# Nanobody variants against a Rhodococcus MerR family regulator

The target was a MerR family transcriptional regulator from Rhodococcus, and the sequence used may represent just one domain of the protein.

Target sequence: MRIGSLADAAGTTPRTVRHYHRLGLLGEPRRLSNGYREYTIDDVVRLMRIRWLADAGMPLGAIAAALDRSAPDGERRGRPI

The site was mostly helical. One stretch, from I41 to A56, presented hydrophobic side chains alongside R49 and W52. Beside it lay the loop residue M58 and another helical segment, A66 to S70, leading into a loop.

The binder was a 120-residue nanobody (VHH). Both chains are numbered sequentially here, without an antibody numbering scheme.

Starting nanobody: EVQLVESGGGLVQPGGSLRLSCAASGFTISSDVMAWFRQAPGKEREFVAESIRGERPIYGASVVGRFTMSRDDSKNTVYLQMNSLRAEDTAVYYCAALVRLSSGRIKPYWGQGTLVTVSS

Predicted structure:
Amino acid sequence: MRIGSLADAAGTTPRTVRHYHRLGLLGEPRRLSNGYREYTIDDVVRLMRIRWLADAGMPLGAIAAALDRSAPDGERRGRPI
Amino acid sequence: EVQLVESGGGLVQPGGSLRLSCAASGFTISSDVMAWFRQAPGKEREFVAESIRGERPIYGASVVGRFTMSRDDSKNTVYLQMNSLRAEDTAVYYCAALVRLSSGRIKPYWGQGTLVTVSS
Repeated sequence: MRIGSLADAAGTTPRTVRHYHRLGLLGEPRRLSNGYREYTIDDVVRLMRIRWLADAGMPLGAIAAALDRSAPDGERRGRPI
Repeated sequence: EVQLVESGGGLVQPGGSLRLSCAASGFTISSDVMAWFRQAPGKEREFVAESIRGERPIYGASVVGRFTMSRDDSKNTVYLQMNSLRAEDTAVYYCAALVRLSSGRIKPYWGQGTLVTVSS
């Protein structure tokens, strides 16, 4: 789907989607043969996650870190228990 | 019909522990985003925890290291283990989900909330 359909599915605007791209909150999607971005259902999910974290008062920079799969947290590298 | 039903709230002393449960019906949690939020009286809703199958849980800064979110796909239920509770953890705790509908839309759903009171 294109950026307009993504924004509509997530209840937001293309301007907000482009803003999240500039902040690194959205990963770069693959491109069509004509060079347009192609978004998937996973991009809709991610966009809605960003929105509900932001609505709950999380700063956008903190959201980026939290959604980054390399972000550290209470999980440790695989170790036997 | 999609429903989320929280349970396990109650009165607990500072430093104590509680485990909240959220039973889901009308969808299967295995591939959906599940989350916990809370709202203290007179305050805005605050993010607590989020889980997606196959990823590490994400925690709010105020609860990281004290709260653990987990899933039991066989019971279609998520849990929030709350340890080292403090007075500022007093809130109504809400279960939430981003559910993929048969139409292909993704819609947020909220439970009714369960009250947690941390007091001496």

Every structure described was a model, and every gain, loss or lack of change was estimated by computation, not measured. Each variant was built on the incumbent, the best design up to that point, and compared with it.

## CDR1 and CDR3 along the I41–W52 helix

V33L, in CDR1, was predicted to be harmful. The binder's valine had rested against target R49 and W52, whereas the leucine variant could not be placed on the target reliably. Leucine is also hydrophobic but reaches farther, which suggested limited room beside these large target residues.

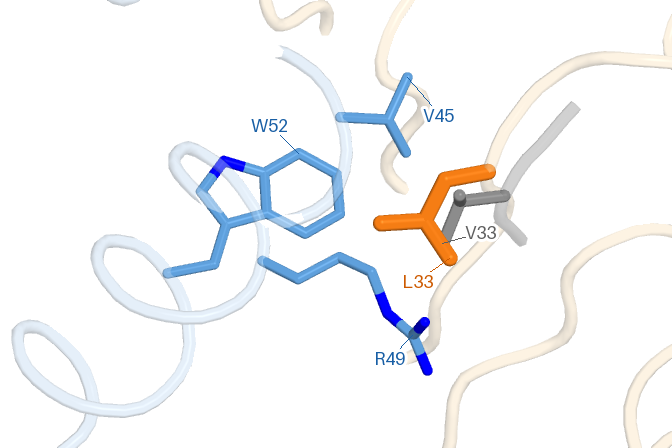
V33L is shown with target V45, R49 and W52, with the old side chain in gray, the new one in orange and target residues in blue. Only one of the repeated predictions is pictured each time, with dashes for its possible hydrogen bonds; the text counts only contacts that most of the models share.

The CDR3 replacement L98R underperformed in silico. Leucine had nestled against target M48, R49 and W52, and with arginine the model found no dependable binding arrangement. A positive charge was probably a poor match for a largely nonpolar contact that already had R49 beside it.

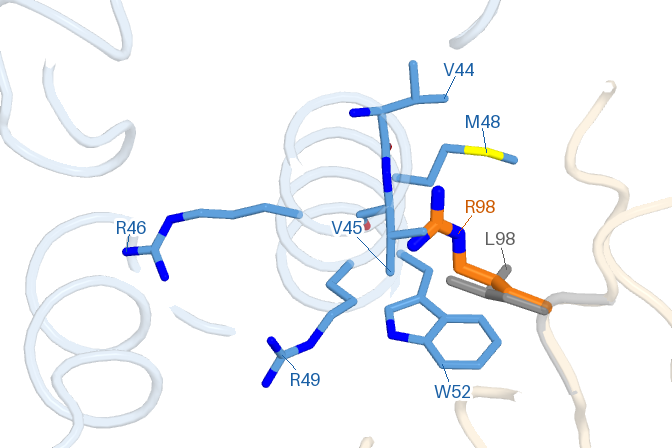
L98R is laid onto the earlier design's pose, among target V44, V45, R46, M48, R49 and W52.

I106F, farther along CDR3, was predicted to be harmless, with no real gain. Phenylalanine covered the same target patch as isoleucine, made of I41, V44, V45 and M48, and its backbone formed a hydrogen bond with that of target A9. Binder R105 also gained contact with A9 and a hydrogen bond to the backbone of target D8. The patch seemed to have room for a ring, but the added contacts brought no advantage, and the starting design remained the incumbent.

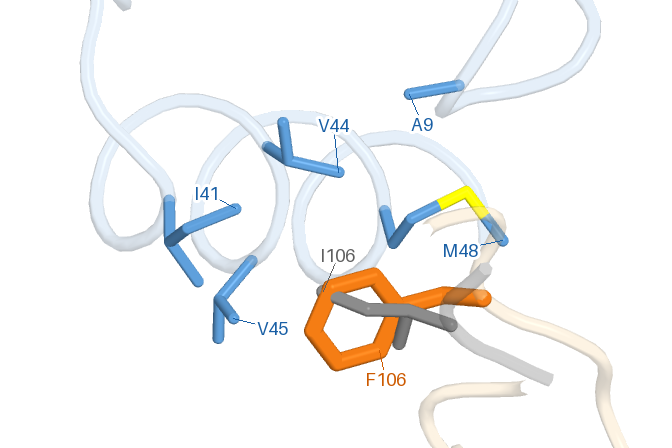
I106F is shown beside target A9, I41, V44, V45 and M48.

L98H was predicted to be harmful. In place of leucine's contacts with target M48, R49 and W52, there was only an uncertain model of the complex. Histidine is usually uncharged, so a positive charge was unlikely to be the only difficulty at this position. Its flat, polar ring may have been a poor substitute for a branched hydrocarbon.

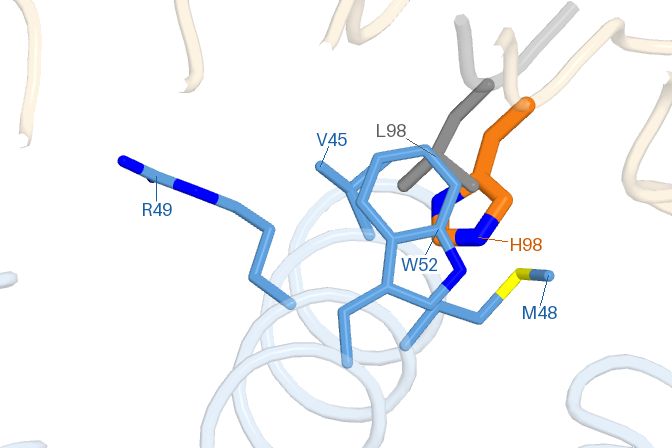
L98H is shown with target V45, M48, R49 and W52.

I106V outperformed the starting design in silico and became the incumbent. Valine retained isoleucine's contacts with target I41, V44, V45 and M48, while binder R100 newly settled against V45. The shorter side chain may have let the loop sit more comfortably, although the tolerance of phenylalanine argued against a simple shortage of space.

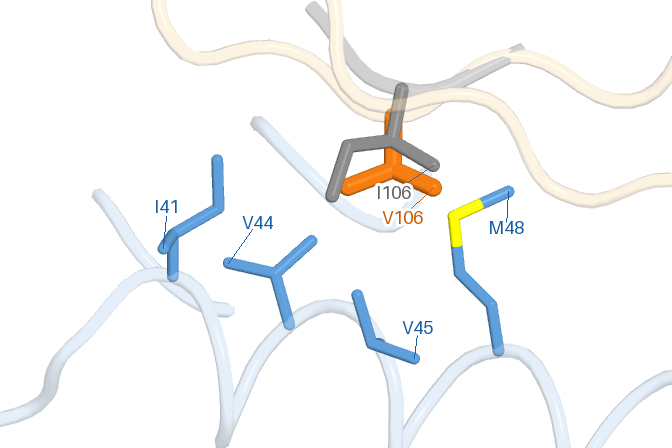
I106V is shown against target I41, V44, V45 and M48.

## The CDR2 edge and the CDR3 loop

R56P, in CDR2, underperformed the incumbent in silico. The arginine had made hydrogen bonds to the backbone of target R69 and A71, lain against S70 with a backbone-to-backbone hydrogen bond, and formed a salt bridge with D73, though it also sat near the like-charged R76. Proline only grazed R69, S70 and A71. It has neither a charged group nor a backbone NH, and losing this polar network was a plausible cause of the decline.

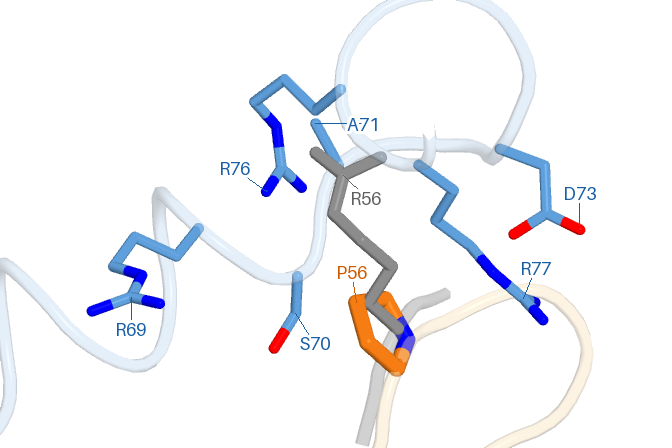
R56P is shown near target R69, S70, A71, D73, R76 and R77.

The paired replacement A96N/P108L, at the two ends of CDR3, was predicted to be very harmful. Binder A96 had contacted target W52 and binder P108 had contacted M48, but the variant yielded no trustworthy complex. Since both residues changed together, this result could not assign the damage to either.

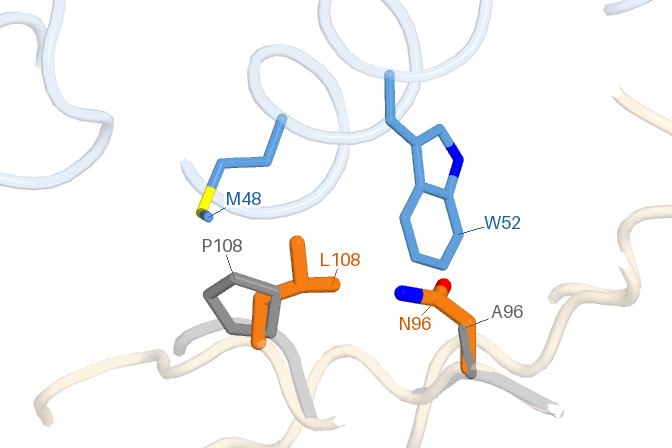
A96N/P108L is superimposed on the earlier design's pose, with target M48 and W52.

L98F underperformed by a wide margin in silico. The leucine's fit against target M48, R49 and W52 gave way to a binder with no well-defined placement. Phenylalanine is thoroughly nonpolar, so hydrophobicity alone did not appear to satisfy this position. Shape and size probably mattered too.

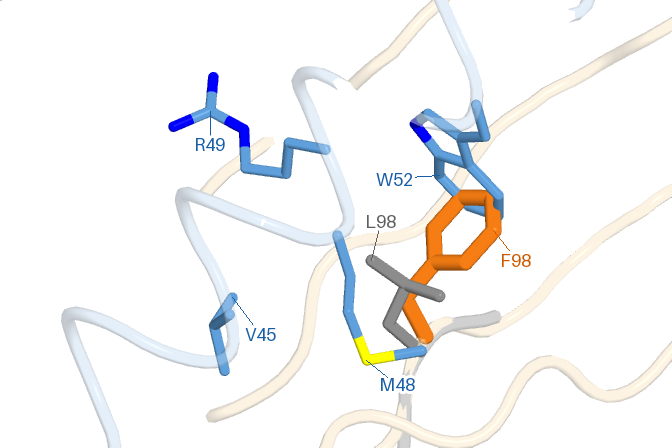
L98F is laid onto the earlier pose beside target V45, M48, R49 and W52.

For L98W, the predicted effect was severely harmful. Again no reliable arrangement replaced the leucine's contacts with target M48, R49 and W52. Taken together, the arginine, histidine, phenylalanine and tryptophan variants suggested a closely fitted space that suited a compact aliphatic side chain and was least tolerant of large aromatic rings.

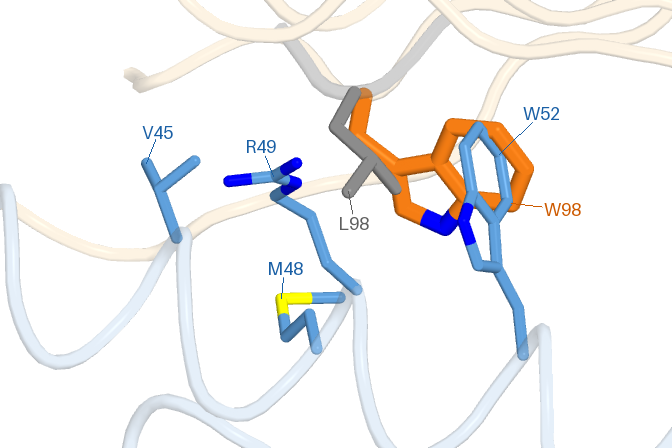
L98W is overlaid on the earlier pose with target V45, M48, R49 and W52.

R105K was predicted to be neutral and was not kept. This CDR3 arginine had no persistent target contact in the incumbent, and lysine merely brushed I41. Elsewhere, binder R56 stopped resting against target S70. Exchanging one long, positive side chain for another at the margin of the interface apparently mattered little.

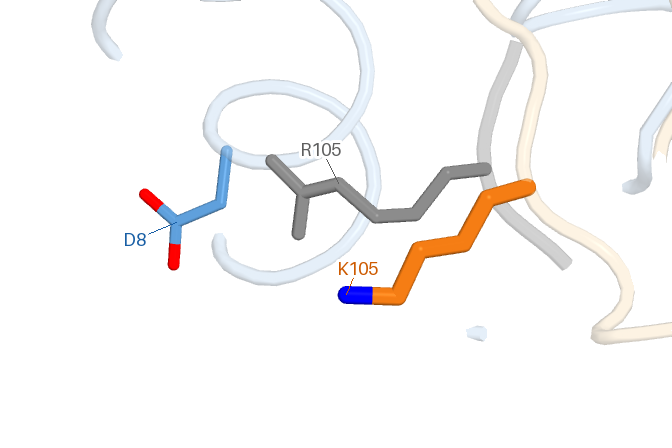
R105K is shown with target D8.

A96N on its own underperformed heavily in silico. Alanine's methyl group had sat against target W52, and with asparagine the complex could not be modelled with confidence. A larger, polar amide probably lacked both room and hydrogen-bond partners there. This replacement was enough to account for the earlier A96N/P108L result, leaving the effect of P108L unknown.

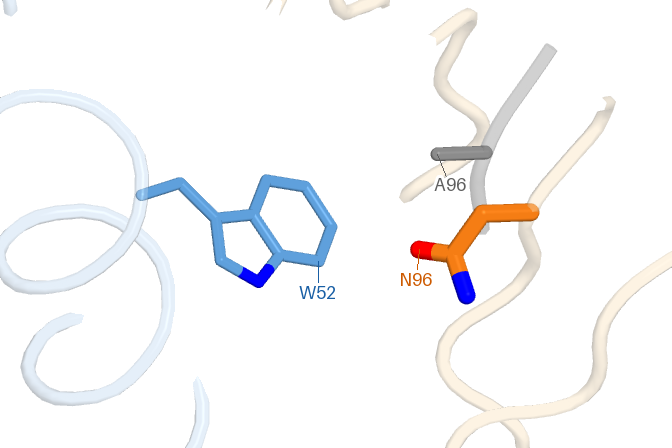
A96N is shown next to target W52.

## CDR2 between R49 and P72

G54K made no appreciable difference in silico and was set aside. Glycine and lysine each made only glancing contact with target P72. The long side chain could presumably point into solvent, where it would neither obstruct nor support the interface.

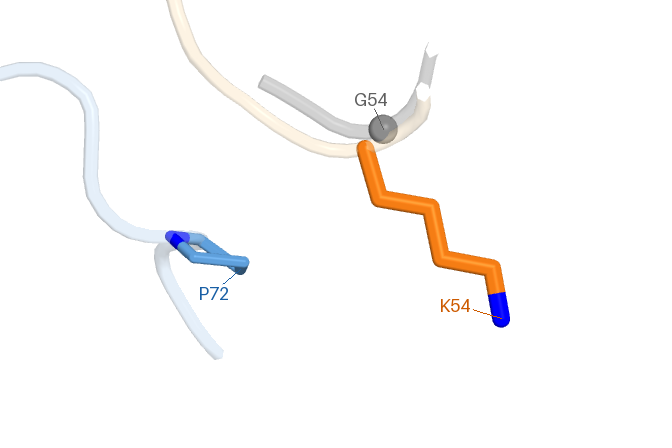
G54K is shown near target P72.

I58V was predicted to be harmful. Binder I58 had spanned target A66, L67 and S70, but valine reached only A66. Nearby, binder R56 lost its side-on contact with S70 and its hydrogen bond to the A71 backbone. The same shortening had helped at position 106, where the contacts survived it. Here, isoleucine's extra carbon seemed necessary to reach the target and perhaps to steady the loop.

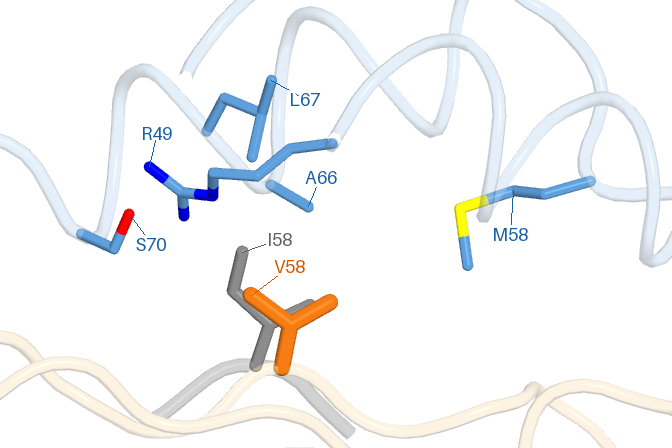
I58V is shown with target R49, M58, A66, L67 and S70.

The double replacement I52L/P57I outperformed the incumbent in silico, and both changes were carried forward. Binder L52 lay against target R49 as the isoleucine had, and position 57 had no lasting target contact before or after. The new feature was that binder E50 now pressed against target W52. A subtle reshaping of CDR2 was a possible explanation, but neither replacement was tested alone, so neither could take the credit.

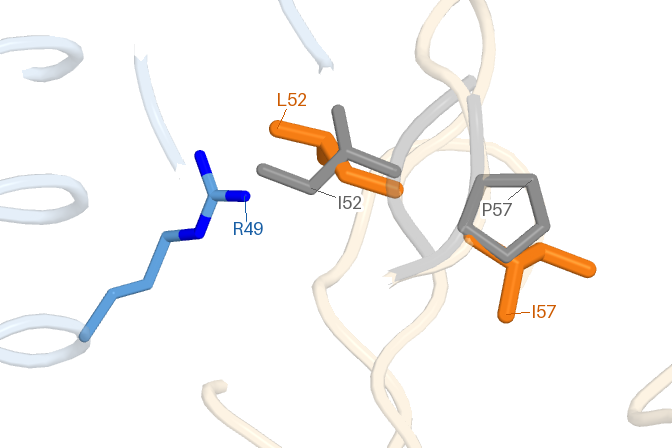
I52L/P57I is shown with target R49.

E50W was predicted to be strongly harmful. The binder's glutamate had formed a salt bridge with target R49 and a hydrogen bond to W52 while lying against both, and the tryptophan variant had no credible docked arrangement. The replacement removed a complementary charge and a hydrogen-bond acceptor and added considerable bulk. Any of these could have contributed.

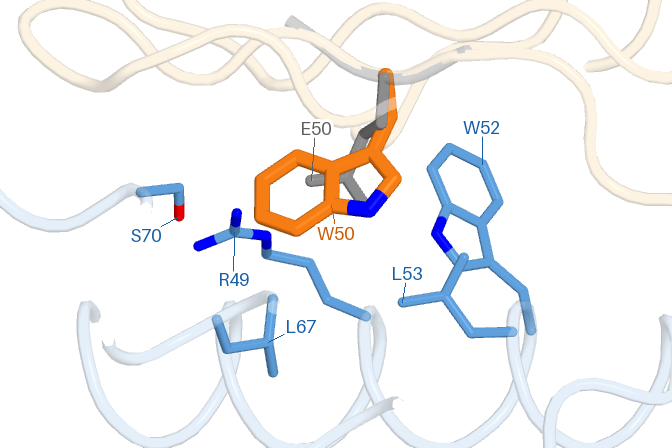
E50W is laid onto the earlier design's pose, among target R49, W52, L53, L67 and S70.

## The rims at W52 and S70

A97V, in CDR3, was predicted to be harmless but no improvement, and the incumbent stood. Alanine and valine both only skimmed target W52. Binder V106 gained a backbone-to-backbone hydrogen bond with target A9, while binder R100 lost its salt bridge with D42, changes that may have offset each other. Unlike its neighbors 96 and 98, position 97 appeared to lie outside the close fit around W52.

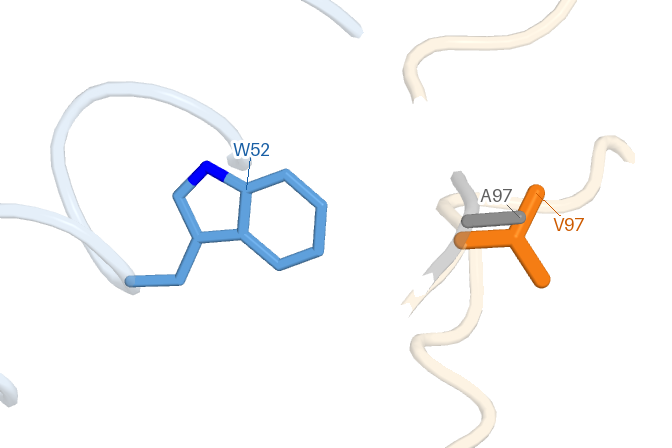
A97V is shown beside target W52.

P108K outperformed in silico and became the new incumbent. The binder's proline had touched target M48, whereas lysine lay against W52. A lysine can rest its hydrocarbon stem on an aromatic ring, and its positive tip can also interact favorably with the ring face. Such a contact, or greater backbone freedom at the end of CDR3, might have explained the gain.

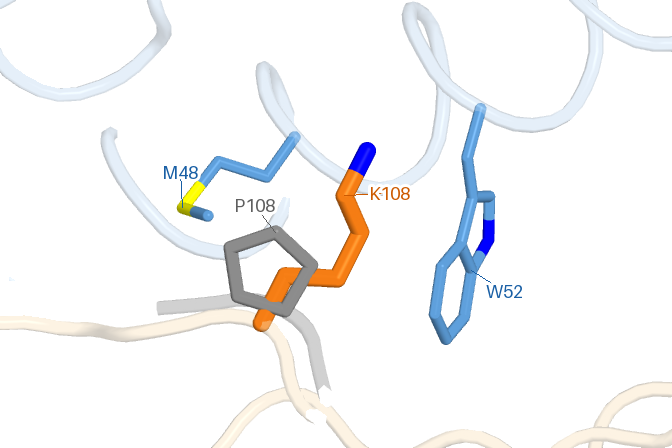
P108K is shown with target M48 and W52.

R56P, tested on this incumbent, was predicted to be neutral and was not adopted. Here the arginine had only rested against target S70 and shared a backbone hydrogen bond with it. Proline kept the resting contact and lost the bond. The broader network involving target R69, A71 and D73 was already absent, which probably explained why a previously harmful replacement now cost so little.

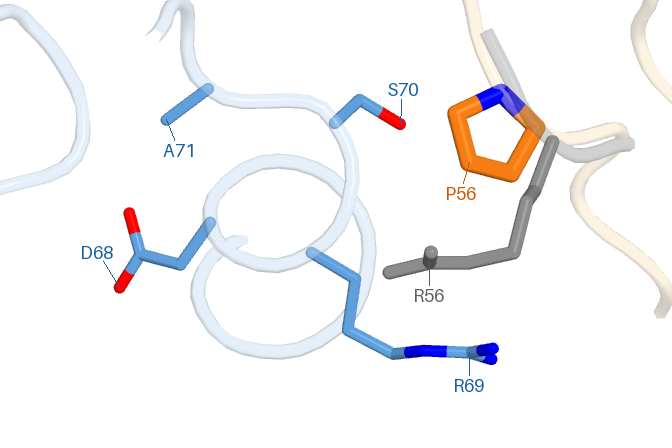
R56P is shown near target D68, R69, S70 and A71.

## The resulting complex

The best design overall carried I52L/P57I/V106's predecessor replaced as I106V, together with P108K. It outperformed the starting nanobody by a large margin in silico, although its predicted interface was only moderately confident.

Final nanobody: EVQLVESGGGLVQPGGSLRLSCAASGFTISSDVMAWFRQAPGKEREFVAESLRGERIIYGASVVGRFTMSRDDSKNTVYLQMNSLRAEDTAVYYCAALVRLSSGRVKKYWGQGTLVTVSS

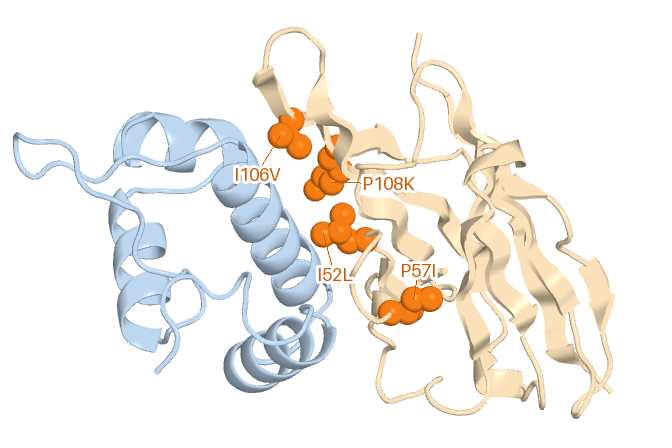
The whole final complex is shown with the target in pale blue, the binder in pale orange and side chains that differ from the start as orange spheres.

## What the target favored

The predictions favored a close, mostly nonpolar fit around target M48, R49 and W52, with a short branched valine at binder position 33, a small alanine at 96 and leucine at 98. Binder E50 supplied an acidic partner for R49 and a hydrogen bond to W52, and lysine at 108 was preferred to proline beside W52. Binder A35, F37 and F47 extended the hydrophobic contact over target W52, L53, A56 and M58, and binder E55 linked R49 to the S70–P72 segment, but these positions were never varied.

On the flanks, the models favored hydrophobic side chains of the appropriate length. Valine at binder 106 suited the I41–M48 patch, with R100 nearby pairing with target D42, while isoleucine at 58 reached across A66, L67 and S70. The L52/I57 combination in CDR2 was favored as a pair. Positions 54, 97 and 105 tolerated the replacements tried, and the value of R56 depended on the surrounding design.

The predictions argued against shortening I58, giving up E50 for a bulky neutral residue, enlarging V33 or A96, and placing a positive charge or a ring at position 98.